# A nanobody against a YbaK-like protein from Tsukamurella

The target is a YbaK/aminoacyl-tRNA synthetase-associated domain-containing protein from Tsukamurella, possibly represented here by a single domain.

Target sequence: MGRAVAGDRGRVSGSGLDRVRADAASRGLTVTVRERPAARSLEEAAAQMDLPPSRLVKSLVVRRGEGDYLFALVPGDRSIAWPKLRAVVGVNRLAMPPAEEALEATGYERGTITPIGARGGWPVYVDERIVGATVALGAGAHGHSAIVDADALIAAYDATVADISD

The site consists of a helix near the end of this chain and its neighbouring loops and strands. The binder is a 118-residue nanobody.

Starting nanobody: QWQLVESGGGLVQAGGSLRLSCTASGFTVDGHKVGWYRQTAGNEREWVAFILSSGYIVYADSVKGRFTISRDNAKNTVYLQMNSLKPEDTAVYYCAASSKRSPGDLHWGQGTPVTVSS

Co-folded model of the target and the binder:
């Protein structure tokens, strides 16, 4: 197994979308990547994507411990319910890392984060409210969304499904 | 060392049923993601149904209500009960498994062909 130094090739050209597409293909996960126009609100973004606001799913990186992370996927119109997530994960403390730490942990900048193609192979927790739906997620690149069947995503990442949002 | 052996495939008329079996060795199916993909000629494999490492069960939309996945831990075997079969269910069915640590690193069985005639 080779070791690549991140700065060796210095440049990230289309790499977020490439990682998303490659990882999805390797898992047999059908993903449609769409350009996402700028939007001033969740409601506008939802209308542009032809999805309810609850189906614009947020992919949030959460620190469980030093060097130990997870993804929390919650509906766009909801937020992490920290007591519920702690109980499901089985820990006393969880924290949101700053953007620089999230980038290092996942390989994705704020606003592009997705479990699809992410560095680290972190466990995925999915709010039960998205089960059975078509959802839009981050696509690893600004101005883009990844459209995916939630149940296919849950299968692909061996996700934990639970009530984790408010 | 992980091995997955499928059985139960065959020819069946539309509206009929088949039960596929996947017997594992080298690991226990309890606590691992185990399930089924299928592949038609000229197409990529598509997922069908899985029991996740947590025990949570997911189905592809095309099979919901017709297929049931189950697990017998004593026999280290995962089953796919396929009811109300349609010609479009014709495919080679593959058992696949992975650990929670490496859910994208799938181990595959040899495949068992299913043909549904009209």
């Amino acid at each position: 197994m080779g070791r690549a130094v991140a700065g060796d090739r210095g440049r990230v050209s289309g790499s977020g979308l490439d990682r998303v597409r490659a990882d999805a293909a390797s898992r047999g996960l059908t993903v449609t990547v769409r350009e996402r126009p700028a939007a001033r609100s969740l409601e506008e973004a939802a209308a542009q994507m032809d999805l309810p606001p609850s189906r614009l799913v947020k992919s949030l990186v959460v620190r469980r411990g030093e060097g130990d992370y997870l993804f929390a996927l919650v509906p766009g119109d909801r937020s992490i319910a920290w007591p519920k997530l702690r109980a499901v994960v089985g820990v006393n403390r969880l924290a949101m890392p700053p953007a620089e730490e999230a980038l290092e942990a996942t390989g994705y900048e704020r606003g592009t984060i997705t479990p699809i193609g992410a560095r680290g192979g972190w466990p995925v927790y999915v709010d039960e409210r998205i089960v059975g739906a078509t959802v839009a997620l981050g696509a690893g690149a600004h101005g883009h969304s990844a459209i995916v069947d939630a149940d296919a995503l849950i299968a692909a990442y061996d996700a934990t499904v639970a009530d984790i949002s408010d | 060392q992980w091995q997955l052996v499928e059985s139960g495939g065959g020819l069946v008329q539309a509206g009929g049923s088949l039960r596929l079996s996947c017997t594992a060795s080298g690991f226990t199916v309890d606590g691992h993601k185990v399930g089924w993909y299928r592949q038609t000629a000229g197409n990529e494999r598509e997922w069908v149904a899985f029991i996740l490492s947590s025990g949570y069960i997911v189905y592809a939309d095309s099979v919901k209500g017709r297929f049931t996945i189950s697990r017998d831990n004593a026999k280290n075997t995962v089953y796919l009960q396929m009811n109300s079969l349609k010609p479009e269910d014709t495919a080679v069915y593959y058992c696949a498994a992975s650990s929670k640590r490496s859910p994208g690193d799938l181990h595959w069985g040899q495949g068992t062909p299913v043909t549904v005639s009209s």

Numbering runs sequentially along each chain and follows no antibody scheme. All structures and outcomes here are computed rather than measured, and real binding may differ.

The target helix presents a nonpolar patch, A152, I154 and A155, with acidic D149 and D151 at one end and the loop residue D158 at the other. The nanobody covers the patch with framework residue W47 and with L52, Y56 and V58 of CDR2, its second binding loop. Its K33 hydrogen-bonds to the helix backbone, S53 hydrogen-bonds to target D158, and K64 forms a salt bridge with target D151.

Each variant is compared with the parent sequence, the best design up to that point.

## 1. L106Q

The CDR3 mutation L106Q is predicted to boost binding. Neither leucine nor glutamine makes a lasting contact with the target here, so the contacts do not explain the gain. A polar side chain may simply suit the loop better. Q106 enters the parent sequence.

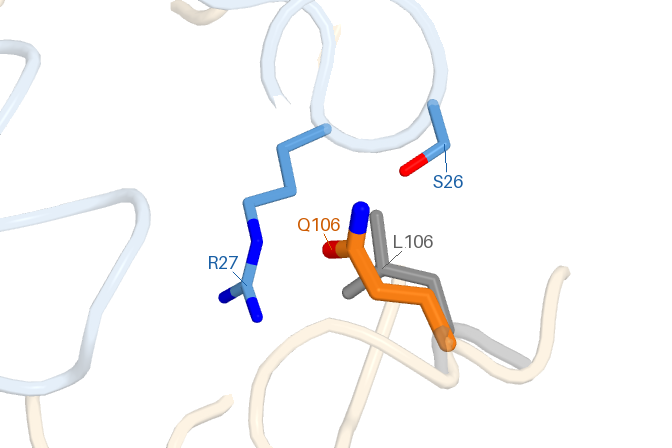
L106Q beside target S26 and R27, with the old side chain in gray, the new one in orange and target residues in blue. The close-ups each come from a single predicted structure, whose polar contacts are dashed; the text goes by what most predictions agree on, which may be fewer bonds.

## 2. K33M and Y56I

With K33M in CDR1 and Y56I in CDR2, predicted binding is far weaker. K33 hydrogen-bonds to the backbone of target A155 and A156 and lies against D158, while Y56 covers target I154 and V161. The variant has no reliable modelled placement. Methionine cannot donate lysine's hydrogen bonds, and isoleucine lacks tyrosine's broad ring. Either loss could be responsible, and both mutations are dropped.

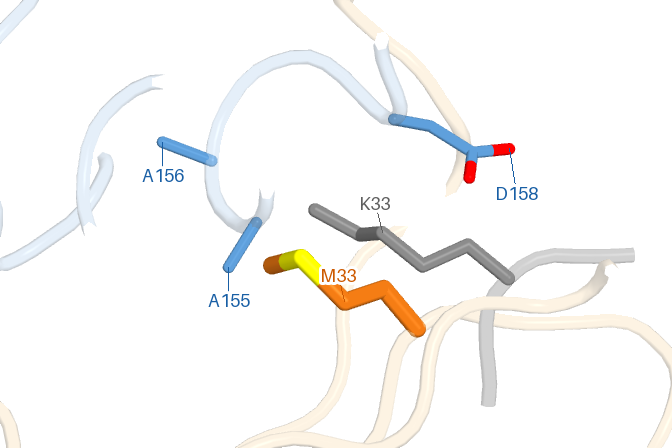
K33M with target A155, A156 and D158.

## 3. S53Q

S53Q, in CDR2, is predicted to diminish binding greatly. Serine hydrogen-bonds to target D158 through both its backbone and its hydroxyl, whereas the glutamine variant cannot be placed with confidence. Glutamine can also donate hydrogen bonds, but its amide probably reaches too far for so close a partner. S53 stays.

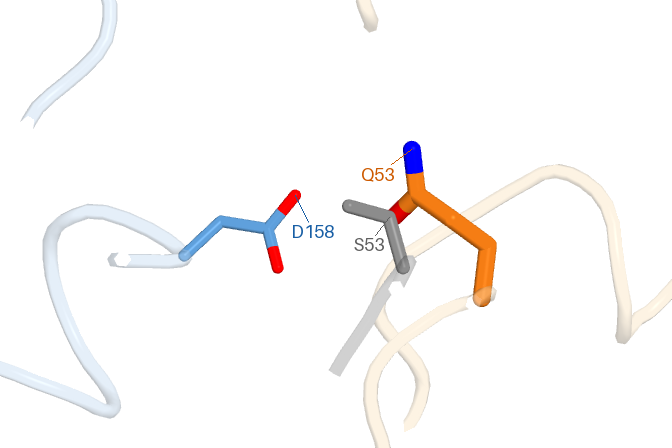
S53Q near target D158, with the variant overlaid on the parent's pose.

## 4. S53G

Shortening the same residue with S53G leaves predicted binding much weaker. The bonds from S53 to target D158 give way to an uncertain complex. Glycine has no hydroxyl and may also loosen the loop, which suggests that smallness alone is insufficient here. Serine is again retained.

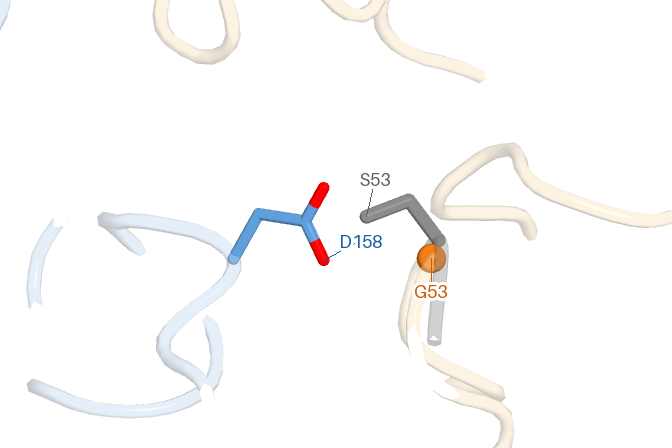
S53G and target D158.

## 5. L52Y and V58K

The CDR2 pair L52Y and V58K makes predicted binding far weaker. In the parent, L52 rests against target I154 and D158, and V58 against target D151 and A155. No dependable arrangement emerges for the variant. Tyrosine may crowd the site, and lysine, though complementary to D151, brings charge to the nonpolar patch. Their effects cannot be separated, and neither is kept.

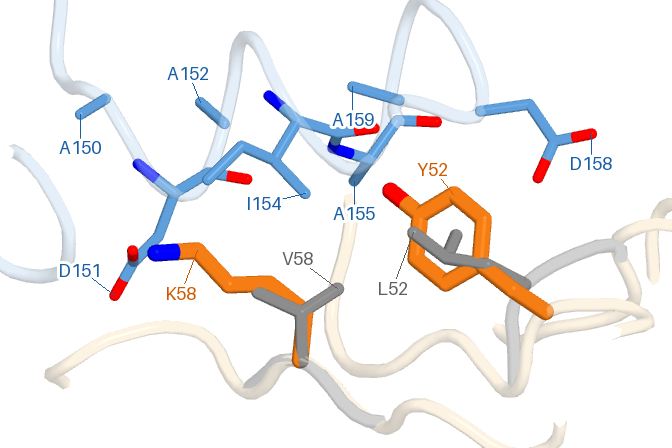
L52Y and V58K overlaid on the parent's pose, near target D151, I154, A155 and D158.

## 6. Q106Y

Q106Y, in CDR3, is predicted to diminish binding sharply. Q106 has no persistent target partner, yet with tyrosine the nanobody's placement becomes uncertain. No lost contact of glutamine accounts for this, though a bulky ring might alter the loop's shape. The parent sequence keeps Q106.

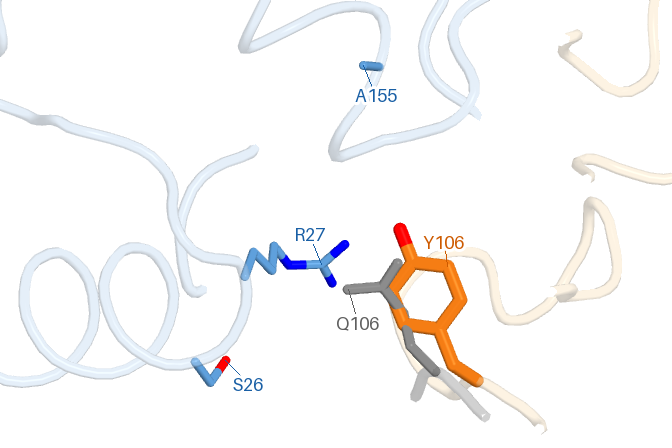
Q106Y with target S26, R27 and A155.

## 7. L52I and G104L

Predicted binding is much weaker when L52I in CDR2 accompanies G104L in CDR3. L52 sits against target I154 and D158, and G104 only grazes target R27. The variant finds no well-defined position. Isoleucine branches closer to the backbone than leucine, and replacing glycine adds bulk and restricts the loop. Either could disturb the fit, and both are discarded.

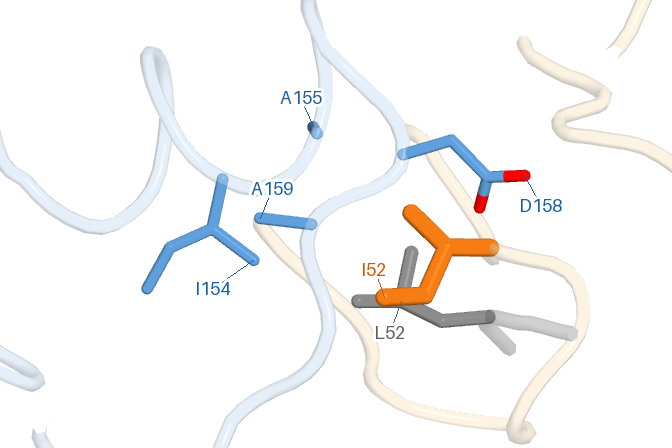
L52I among target I154, A155, D158 and A159.

## 8. K33F

The CDR1 mutation K33F gives far weaker predicted binding. Lysine donates hydrogen bonds to the backbone at the end of the target helix and brings positive charge near target D158. Phenylalanine can do neither and is bulkier, which plausibly explains why the modelled complex becomes unreliable. K33 remains.

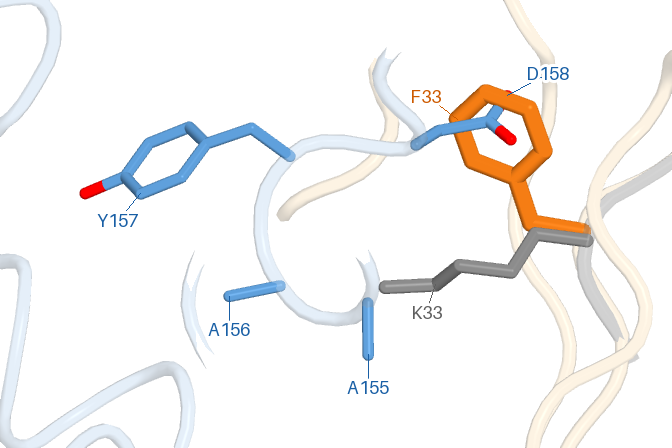
K33F overlaid on the parent's pose, beside target A155, A156, Y157 and D158.

## 9. S53T

With S53T in CDR2, predicted binding is stronger. Threonine preserves serine's backbone and side-chain hydrogen bonds to target D158 and also presses against that residue. Set beside glutamine and glycine, it suggests that this position needs a hydroxyl close to the backbone, with room for a methyl group to improve the fit. T53 joins the parent sequence.

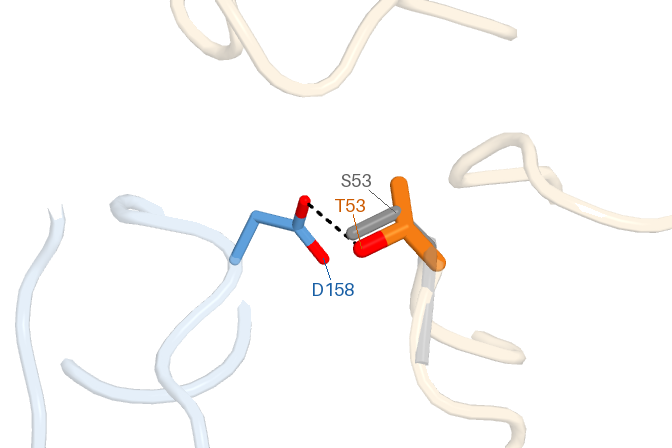
S53T and target D158.

## 10. L52F

L52F, in CDR2, is predicted to diminish binding severely. Leucine fits against target I154 and D158, but the phenylalanine variant has no trustworthy placement. Because both side chains are hydrophobic, size or shape is the likely problem, consistent with the earlier variant containing L52Y. Leucine stays.

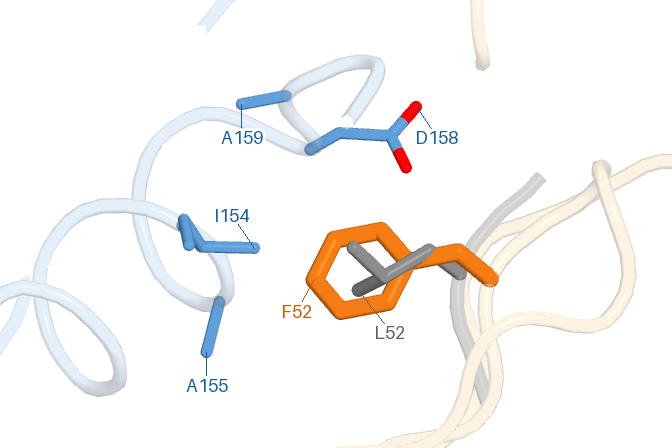
L52F overlaid on the parent's pose, among target I154, A155, D158 and A159.

## 11. S54T and R101E

Combining S54T in CDR2 with R101E in CDR3 leaves predicted binding far weaker. Neither original residue touches the target consistently, so direct contacts do not explain the variant's uncertain placement. Reversing a positive charge may be unfavorable against an acidic site, but an effect of T54 on its loop is also possible. Neither mutation is retained.

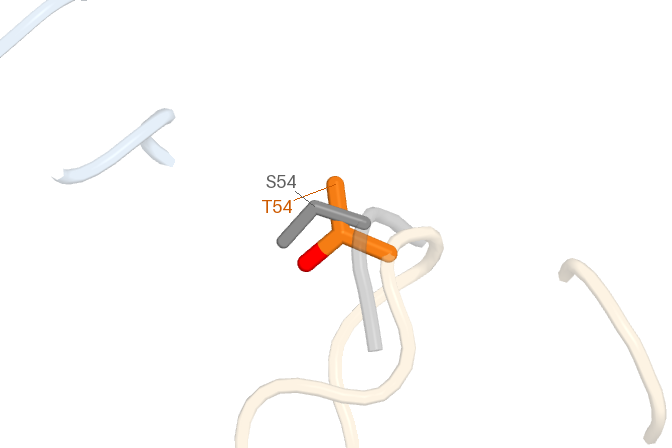
S54T, with no target residue near enough to be drawn.

## 12. L52V and G104Q

L52V in CDR2 and G104Q in CDR3 together leave predicted binding about the same. Valine keeps leucine's contacts with target I154 and D158, and glutamine rests against target R27, which glycine only brushes.

Elsewhere, nanobody Y56 gains contact with target V131, and nanobody D61 is no longer close to the like charge of target D151. However, K33 loses its hydrogen bond to target A156, and T53 its close packing against D158. These changes may offset one another. The parent sequence is unchanged.

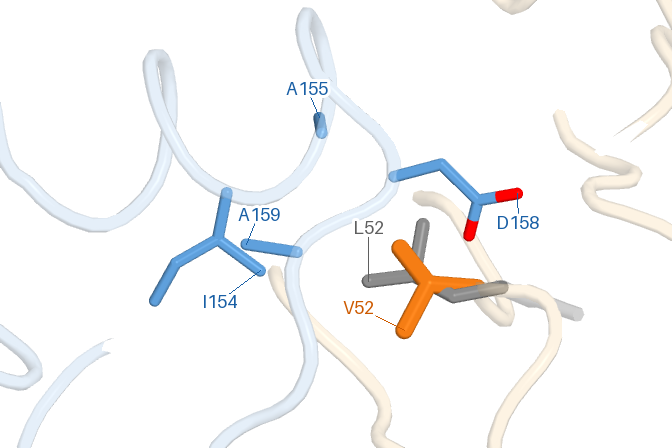
L52V among target I154, A155, D158 and A159.

## 13. F50W and V58K

The CDR2 mutations F50W and V58K are predicted to diminish binding greatly. F50 lightly touches target A155 and V58 lies against it, whereas the variant has no reliable position. Both replacements are larger and may crowd the helix. V58K has now appeared in two unfavorable pairs, which casts suspicion on it without isolating its effect. Both mutations are dropped.

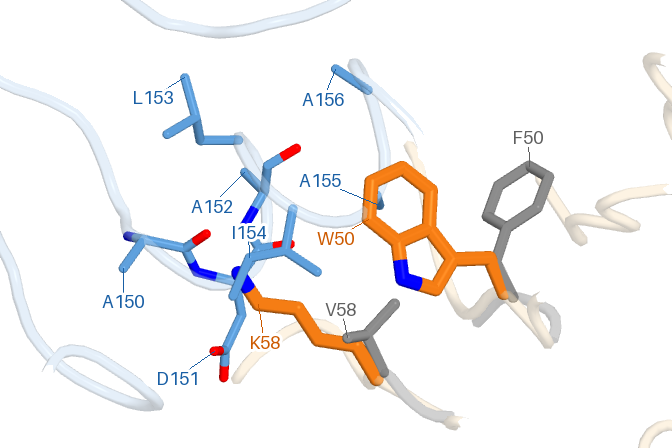
F50W and V58K overlaid on the parent's pose, along target residues A150 to A156.

## 14. H32F and K100R

Predicted binding is stronger with H32F in CDR1 and K100R in CDR3. K100 only skims target D158 and T160. Arginine forms a salt bridge with D158 and hydrogen-bonds to its backbone and to T160, as suits a broad, charged group with several donors. Residue 32 makes no lasting target contact before or after. The contacts point to R100, although a contribution from F32 cannot be excluded. Both enter the parent sequence.

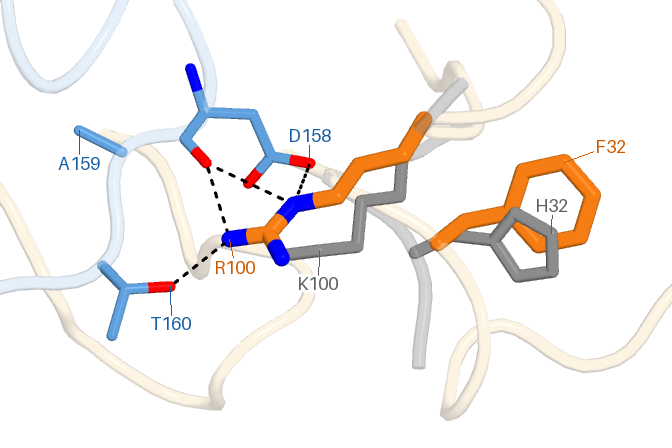
K100R and H32F with target D158, A159 and T160.

## 15. G104E

The CDR3 mutation G104E leaves predicted binding essentially unchanged. In this parent, G104 has no persistent target contact, and glutamate gains none. The added charge presumably stays clear of the interface. G104 is retained.

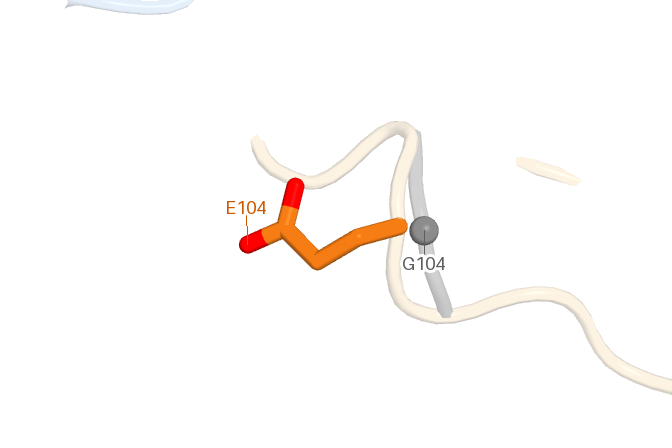
G104E, with no target residue close enough to be shown.

## The final design and what the target favors

The best design carries H32F, S53T, K100R and L106Q, and its predicted binding is far stronger than that of the starting nanobody, with a confidently modelled interface.

Final nanobody: QWQLVESGGGLVQAGGSLRLSCTASGFTVDGFKVGWYRQTAGNEREWVAFILTSGYIVYADSVKGRFTISRDNAKNTVYLQMNSLKPEDTAVYYCAASSRRSPGDQHWGQGTPVTVSS

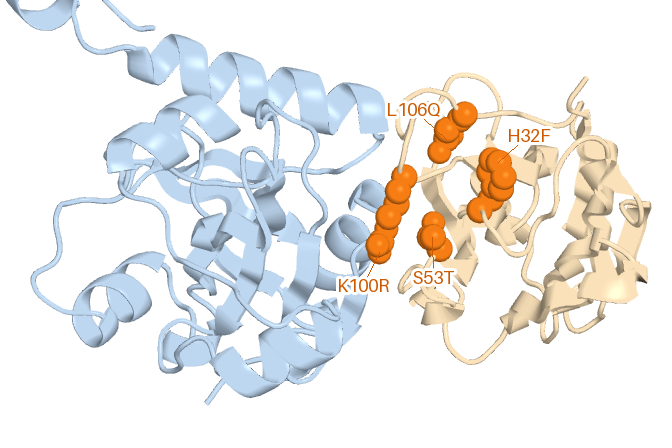
The final complex, with the target in pale blue, the nanobody in pale orange and the side chains that differ from the start as orange spheres.

The predictions favor a closely fitted nonpolar cover for the target helix, supplied by nanobody W47, L52, Y56 and V58. Position 52 suits an aliphatic side chain, either leucine or, at least alongside G104Q, valine.

Around this cover, they favor hydrogen-bond donors and positive charge. Target D158 is the focus, met by a short hydroxyl side chain at nanobody position 53, preferably threonine, and by arginine at 100. Nanobody K33 bonds to the helix backbone, while K64 pairs with target D151.

The predictions argue against phenylalanine at nanobody positions 33 and 52, and against glutamine or glycine at 53. Lysine at 58 and glutamate at 101 are suspect, though tested only in pairs. Positions without steady contacts also deserve care, since glutamine is favored at 106 and tyrosine is strongly disfavored.